Interviewer: The binder covers a helical face of an HPt domain-containing protein, where acidic side chains flank a hydrophobic strip.

The target is: MQHRPTPSEPLWAAACGEHLDPEVIASLVDLGGEDEPDLIVELIDLFFEDADVRILDLENAFKAHDWDQVVRVAHTLKGASGTIGAIRLSEACKAVEMEARDGGLTSESLDRAIESHLSAQFSLVCLRAQLTGLDGGHQQRTA

The starting 89-residue minibinder is: SKTLREEVIEALEEFLEVVKETGDEELEKEVEEAIEEVKNAKSDEEIKEIIKRKLKIFLKLILDDPENVFVLAQAYIEFLRKIYKIFRR

The two are predicted to dock like this:
Amino acid sequence: MQHRPTPSEPLWAAACGEHLDPEVIASLVDLGGEDEPDLIVELIDLFFEDADVRILDLENAFKAHDWDQVVRVAHTLKGASGTIGAIRLSEACKAVEMEARDGGLTSESLDRAIESHLSAQFSLVCLRAQLTGLDGGHQQRTA
Amino acid sequence: SKTLREEVIEALEEFLEVVKETGDEELEKEVEEAIEEVKNAKSDEEIKEIIKRKLKIFLKLILDDPENVFVLAQAYIEFLRKIYKIFRR
Repeated sequence: MQHRPTPSEPLWAAACGEHLDPEVIASLVDLGGEDEPDLIVELIDLFFEDADVRILDLENAFKAHDWDQVVRVAHTLKGASGTIGAIRLSEACKAVEMEARDGGLTSESLDRAIESHLSAQFSLVCLRAQLTGLDGGHQQRTA
Repeated sequence: SKTLREEVIEALEEFLEVVKETGDEELEKEVEEAIEEVKNAKSDEEIKEIIKRKLKIFLKLILDDPENVFVLAQAYIEFLRKIYKIFRR
């Protein structure tokens, strides 16, 4: 009943696109192994719990010129996104954090973080669906 | 010009249109509830807090709807984009 893709062609890899680092994702999948195959899904769901709201908090802090809060929120989002492999989002949050510390944060840098977040979010939903087998068919998977 | 309340309700209504087309009744009820809560909110700050709470609920329900997850995720991302623009202003 089991059909396993080759190591060079895991079912989830296509969902990573440009926004998720497949090596980080592979490491998270390996961390769970056969004993905890849902560990990666749990980690994705932990990211989902607060990420959309953290972006909203970042917007609010930026609007209020609360640079200390921008730094704190961006720092947290940088770490969470890096852990789940959302590398473009993590780099965008790093830029927001550094610019806010230096007093030079622009709306363009904030917009890059927001757009990176929206793209990473969609990619993570797709990845999660692949990892849980939500395509309904589950038997013959073709590219 | 449109108030923050009016713009948030418009964004929720656009999201609701897609949700209704899918037939996801649980998500539909939550979006309709969000619209009513925003209508009755006493301040822009209260609207922001309602949206923060509802974002978590919407995403959870989308992930629990495997038949519609991709179309709902697309609509949800567009809803988020509008919300982030609205709250920047």

How are its mutants judged?

Designer: Each is compared with the parent sequence, meaning the best design so far. All structures and binding outcomes are computational estimates, not measurements.

Interviewer: True or false: with Y76→M, the binder no longer binds as well.

Designer: True, it is predicted to bind far less well. Y76, on binder helix 4, lies against the target's D52 and hydrogen-bonds to it. Methionine lacks both ring and hydroxyl, which may be why no reliable pose emerges.

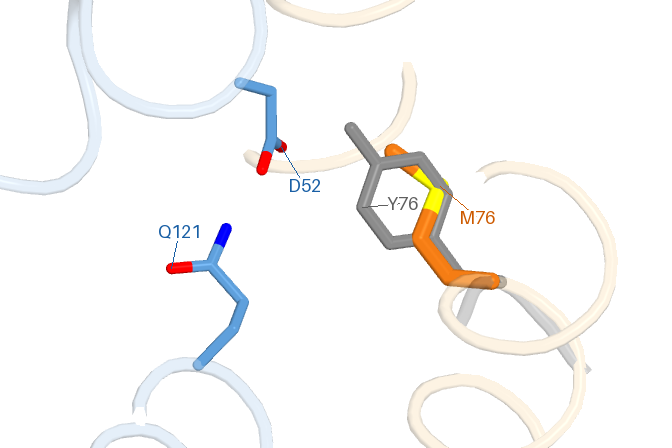
Y76→M overlaid on the parent's pose, with the old side chain gray, the new one orange and target D52 and Q121 blue. In every panel, a dashed line is a polar contact in that particular model; the text counts only contacts that most of the models share.

Interviewer: Judge K56→N with Y76→L: does binding drop?

Designer: Yes, predicted binding drops steeply, leaving the pose uncertain. Asparagine cannot keep K56's salt bridge from helix 3 to target D50, and leucine cannot hydrogen-bond to target D52. Either loss could matter.

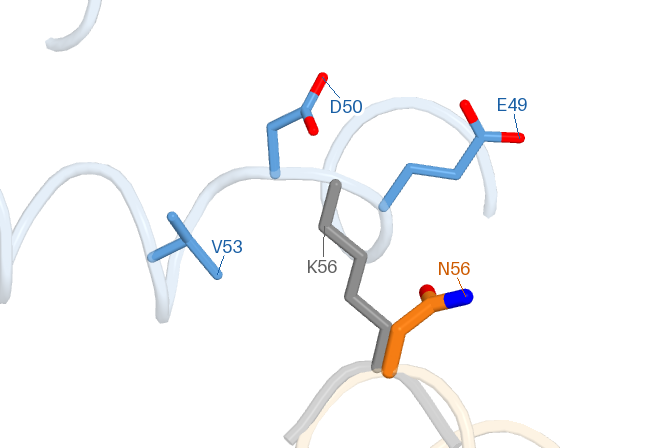
K56→N overlaid on the parent's pose, near target E49, D50 and V53.

Interviewer: Would R89→K hurt how the binder sticks?

Designer: No, likely no real effect. This terminal residue hydrogen-bonds to target K63 through its backbone, which lysine does too. The parent sequence stays.

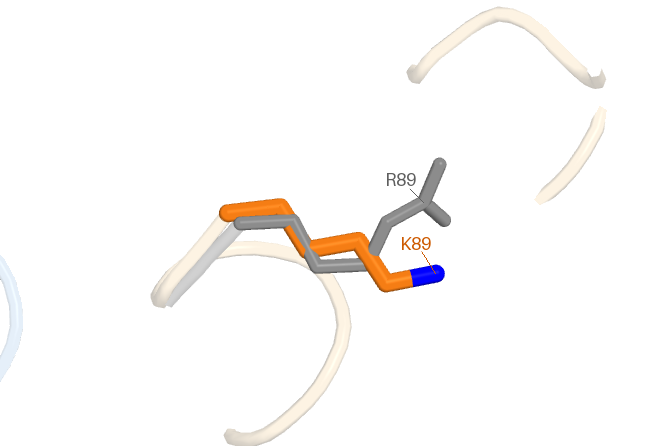
R89→K, with no target residue close enough to draw.

Interviewer: Claim: K52→M with Q74→D makes a better binder. Agree or disagree?

Designer: Disagree; it is predicted to bind worse. Methionine gains contact with target L56 but gives up a salt bridge to target D57, and the binder's K56 loses its bridge too. Position 74 only grazes target F122 either way. Lost charge pairing is a plausible cause.

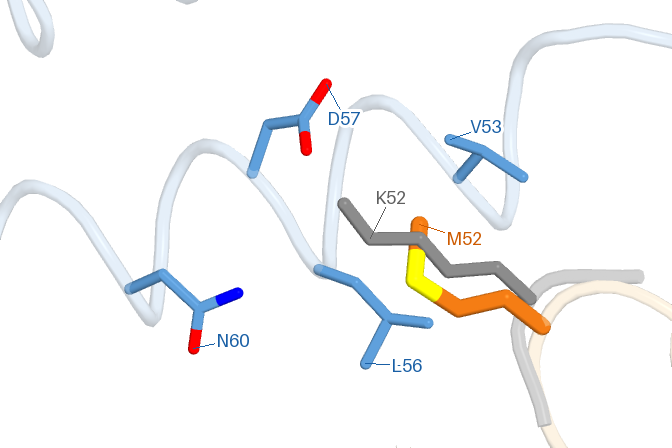
K52→M near target V53, L56, D57 and N60.

Interviewer: Does the mutant with L59→I and I83→K bind less or more avidly?

Designer: Far less avidly, by prediction. In the parent, L59 rests on target F48 and I83 skims target L56. Altered branching or a new charge might disturb these greasy contacts, but there is no dependable pose to tell.

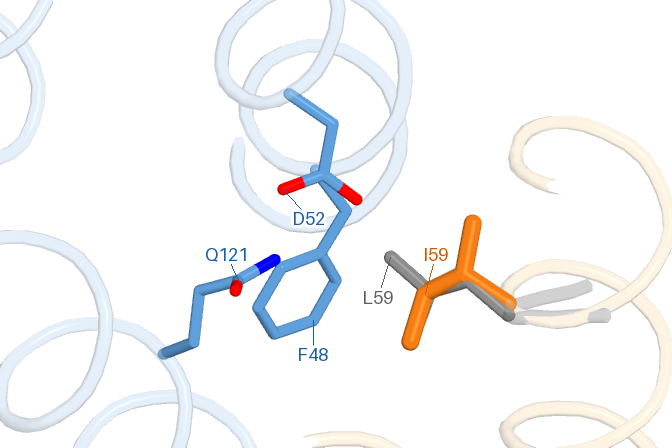
L59→I near target F48, D52 and Q121.

Interviewer: Does R81→K strengthen the binder's hold?

Designer: No, modelled binding gets weaker. Lysine still touches target L118 but loses the salt bridge to target E115, suggesting that arginine's reach matters as well as its charge.

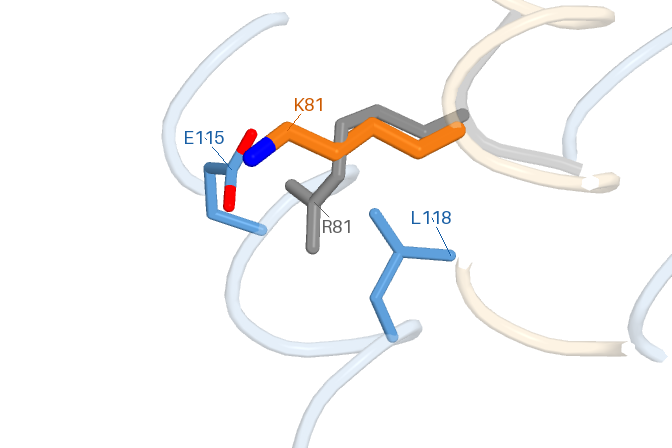
R81→K beside target E115 and L118.

Interviewer: True or false: I77→F weakens binding.

Designer: True, according to the prediction. The ring keeps isoleucine's contacts with target L118, Q121 and F122 and adds V125, but the binder's Y84 comes off L118. Extra bulk may shift helix 4.

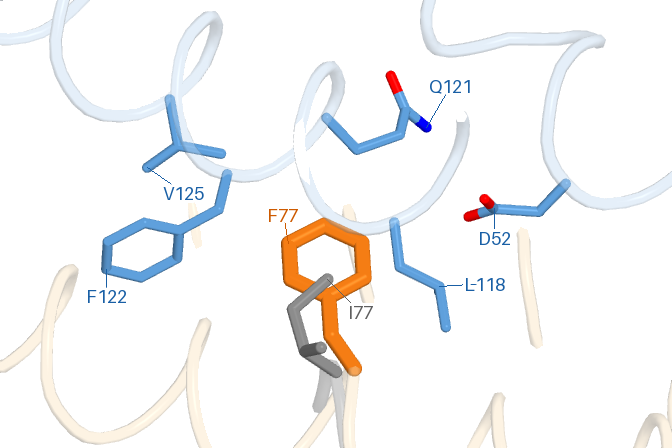
I77→F among target L118, Q121, F122 and V125.

Interviewer: Judge L59→F with Y84→H: does binding fall?

Designer: Yes, computed binding falls sharply, with no trustworthy pose. Y84 normally nestles among target I55, L56, I114, H117 and L118 and hydrogen-bonds to the D52 backbone. Smaller, more polar histidine probably fills that pocket poorly, though the enlarged residue 59 may contribute.

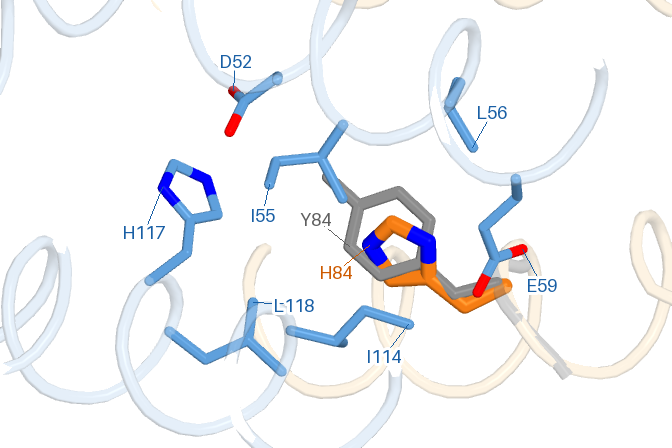
Y84→H among target D52, I55, L56, I114, H117 and L118.

Interviewer: Would K52→F with I83→L hurt?

Designer: Yes, it's predicted to hurt. Like methionine, phenylalanine trades the salt bridge with target D57 for contact with target L56, while residue 83 loses its faint contact. That again hints that position 52 benefits from charge.

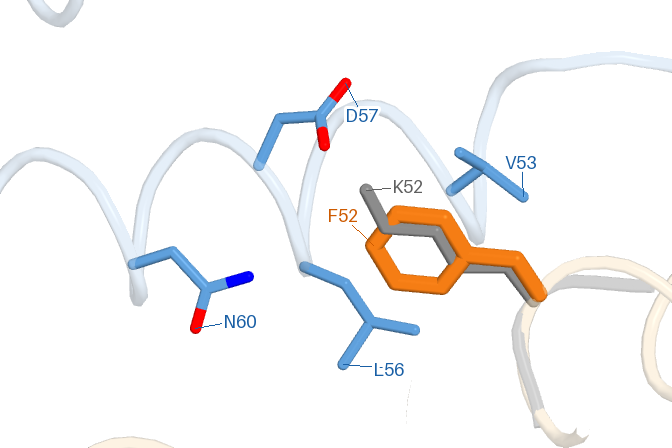
K52→F near target V53, L56, D57 and N60.

Interviewer: Claim: Q74→E with R89→Q improves on the parent sequence. Agree?

Designer: Agree, it is predicted to bind better, and it becomes the parent sequence. E74 settles against target F122, which glutamine only brushed, and Q89 keeps the backbone bond to target K63. Closer packing or less positive charge near that lysine might help, but neither mutation can be credited alone.

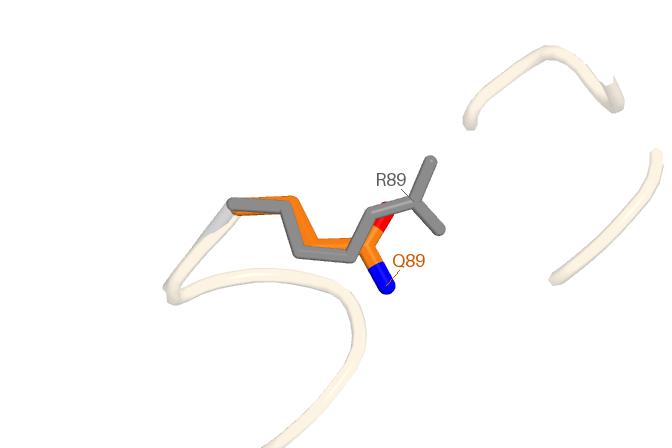
R89→Q, with no target residue close enough to draw.

Interviewer: Is binding less or more avid with K56→E and Q89→M?

Designer: Less avid, in the model. M89 retains the backbone bond, but E56 loses the bridge to target D50 and sits near target E49. Repulsion between acids is the likely problem.

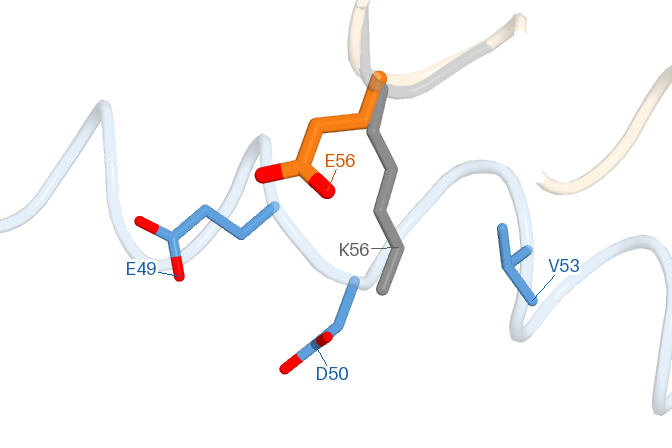
K56→E near target E49, D50 and V53.

Interviewer: Does L80→I tighten the hold?

Designer: No, predicted binding gets much weaker. Isoleucine still meets target D52 and L118, yet the binder's I77, Y84 and R88 each lose a contact. Branching next to the backbone may change how helix 4 sits.

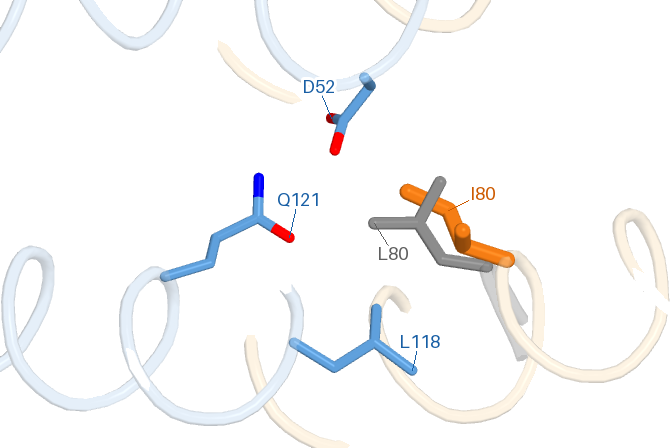
L80→I beside target D52, L118 and Q121.

Interviewer: True or false: with E7→Q, the binder binds less well.

Designer: False; it is expected to bind just as well. Neither side chain at this helix 1 position makes lasting contact with the target, and the parent sequence keeps E7.

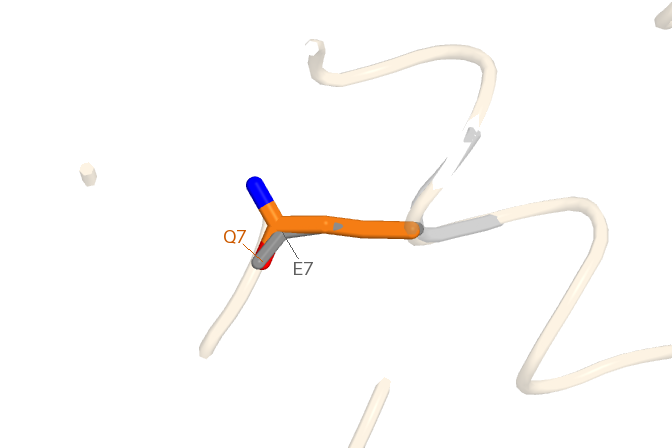
E7→Q, with no target residue close enough to draw.

Interviewer: Judge L55→A: does binding drop?

Designer: Yes, a large drop is predicted. Alanine on helix 3 no longer reaches target D52, and the binder's Y76 and L80 stop packing there too. Leucine seems to support a cluster spanning both helices.

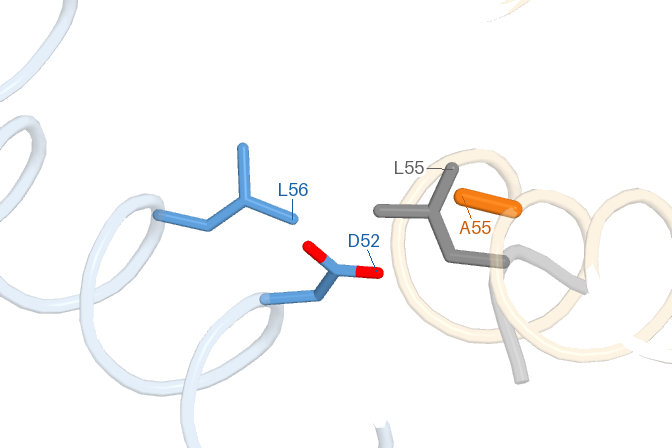
L55→A near target D52 and L56.

Interviewer: Would I77→V with R88→P hurt?

Designer: Yes, it's predicted to hurt badly. Valine keeps target L118 but loses Q121 and F122. Proline forfeits salt bridges to target E59 and D111 and may distort the end of helix 4, since neighboring Q89 loses its backbone bond.

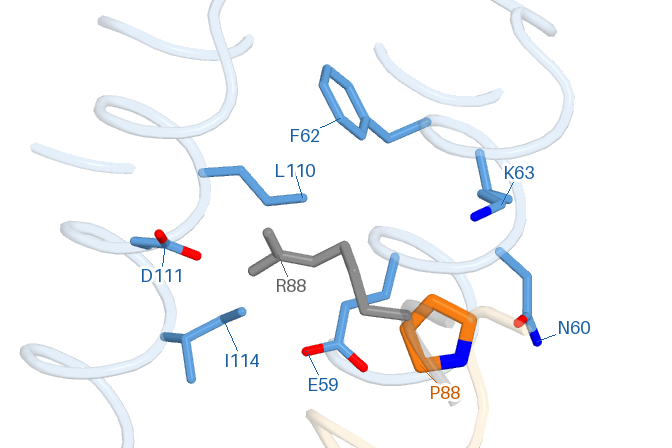
R88→P near target E59, F62, K63 and D111.

Interviewer: Claim: F70→G with Q89→R is a better binder. Agree or disagree?

Designer: Disagree; it is computed to be far worse, without a convincing pose. Glycine removes the ring covering target C126 and A129 and tends to loosen helices. It is the likelier culprit, since the starting design accommodates R89.

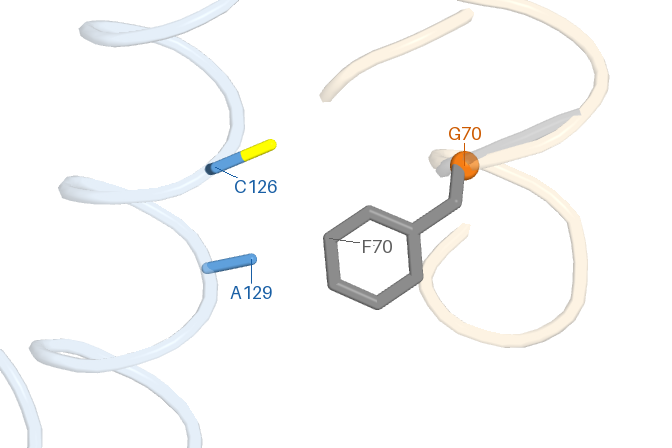
F70→G overlaid on the parent's pose, near target C126 and A129.

Interviewer: Does the R81→P mutant bind less or more avidly?

Designer: Much less avidly, the prediction says. The salt bridge to target E115 disappears, and the binder's Y84 rearranges its hydrogen bonds and leaves target L118. Proline probably also bends helix 4.

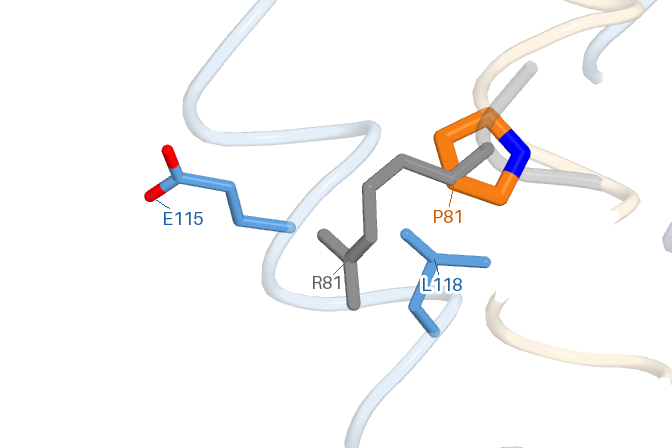
R81→P beside target E115 and L118.

Interviewer: Does L80→Q strengthen the hold?

Designer: Yes, it strengthens predicted binding and joins the parent sequence. Glutamine stays against target L118, leaves D52 and hydrogen-bonds to Q121. That polar match may outweigh the losses, which include the bond from the binder's Y84 to the target backbone. L80→I loses that bond too, so its loss alone cannot explain the isoleucine result.

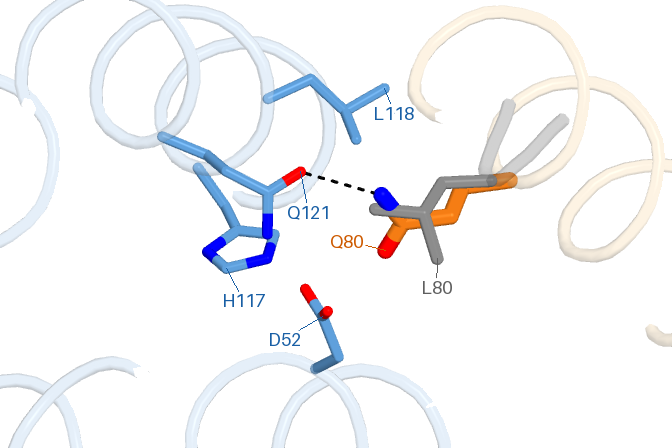
L80→Q among target D52, H117, L118 and Q121.

Interviewer: True or false: L59→H with L63→Y weakens binding.

Designer: True, it is modelled to bind less well. H59 keeps target F48 and adds E49, while Y63 leaves F48 for target V125. The binder's A73 and E74 also lose target F122, so the rings may be displacing helix 4.

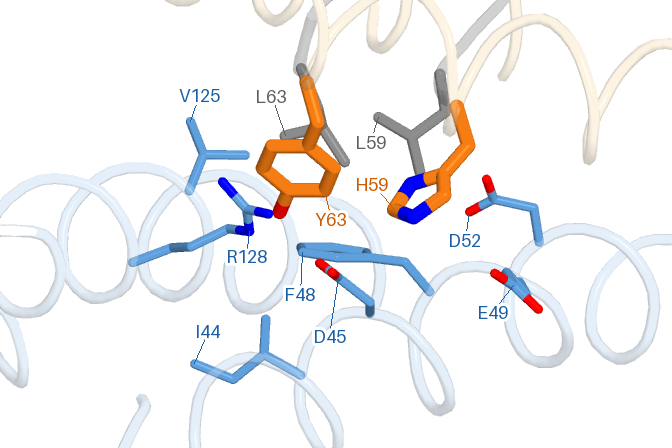
L59→H and L63→Y near target F48, E49, V125 and R128.

Interviewer: Which design comes out best?

Designer: The one carrying Q74→E, L80→Q and R89→Q. It is predicted to bind far better than the start, with a confidently modelled interface.

Its sequence is: SKTLREEVIEALEEFLEVVKETGDEELEKEVEEAIEEVKNAKSDEEIKEIIKRKLKIFLKLILDDPENVFVLAEAYIEFQRKIYKIFRQ

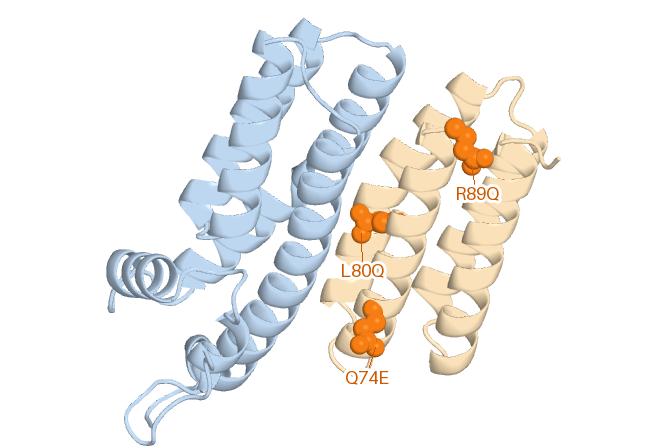
The final complex, with the target pale blue, the binder pale orange and the side chains that differ from the start as orange spheres.

Interviewer: What does this target want from a binder?

Designer: The predictions favor a closely fitted hydrophobic center, with the binder's L55, L59 and L63 on helix 3 and F70, Y76, I77 and Y84 on helix 4. The evidence is cleanest for L55, Y76 and I77, each changed alone. Within that center, binder position 80 does best as glutamine, offering a hydrogen bond to target Q121.

Around it, they favor positive side chains, with binder K52, K56 and R81 meeting target D57, D50 and E115, and binder R88 meeting target E59 and D111. The binder's E74 and Q89 are favored as a pair. The predictions argue against giving up those salt bridges, putting proline or glycine in helix 4, and shrinking or enlarging the central hydrophobic side chains, even when a bigger one touches more of the target.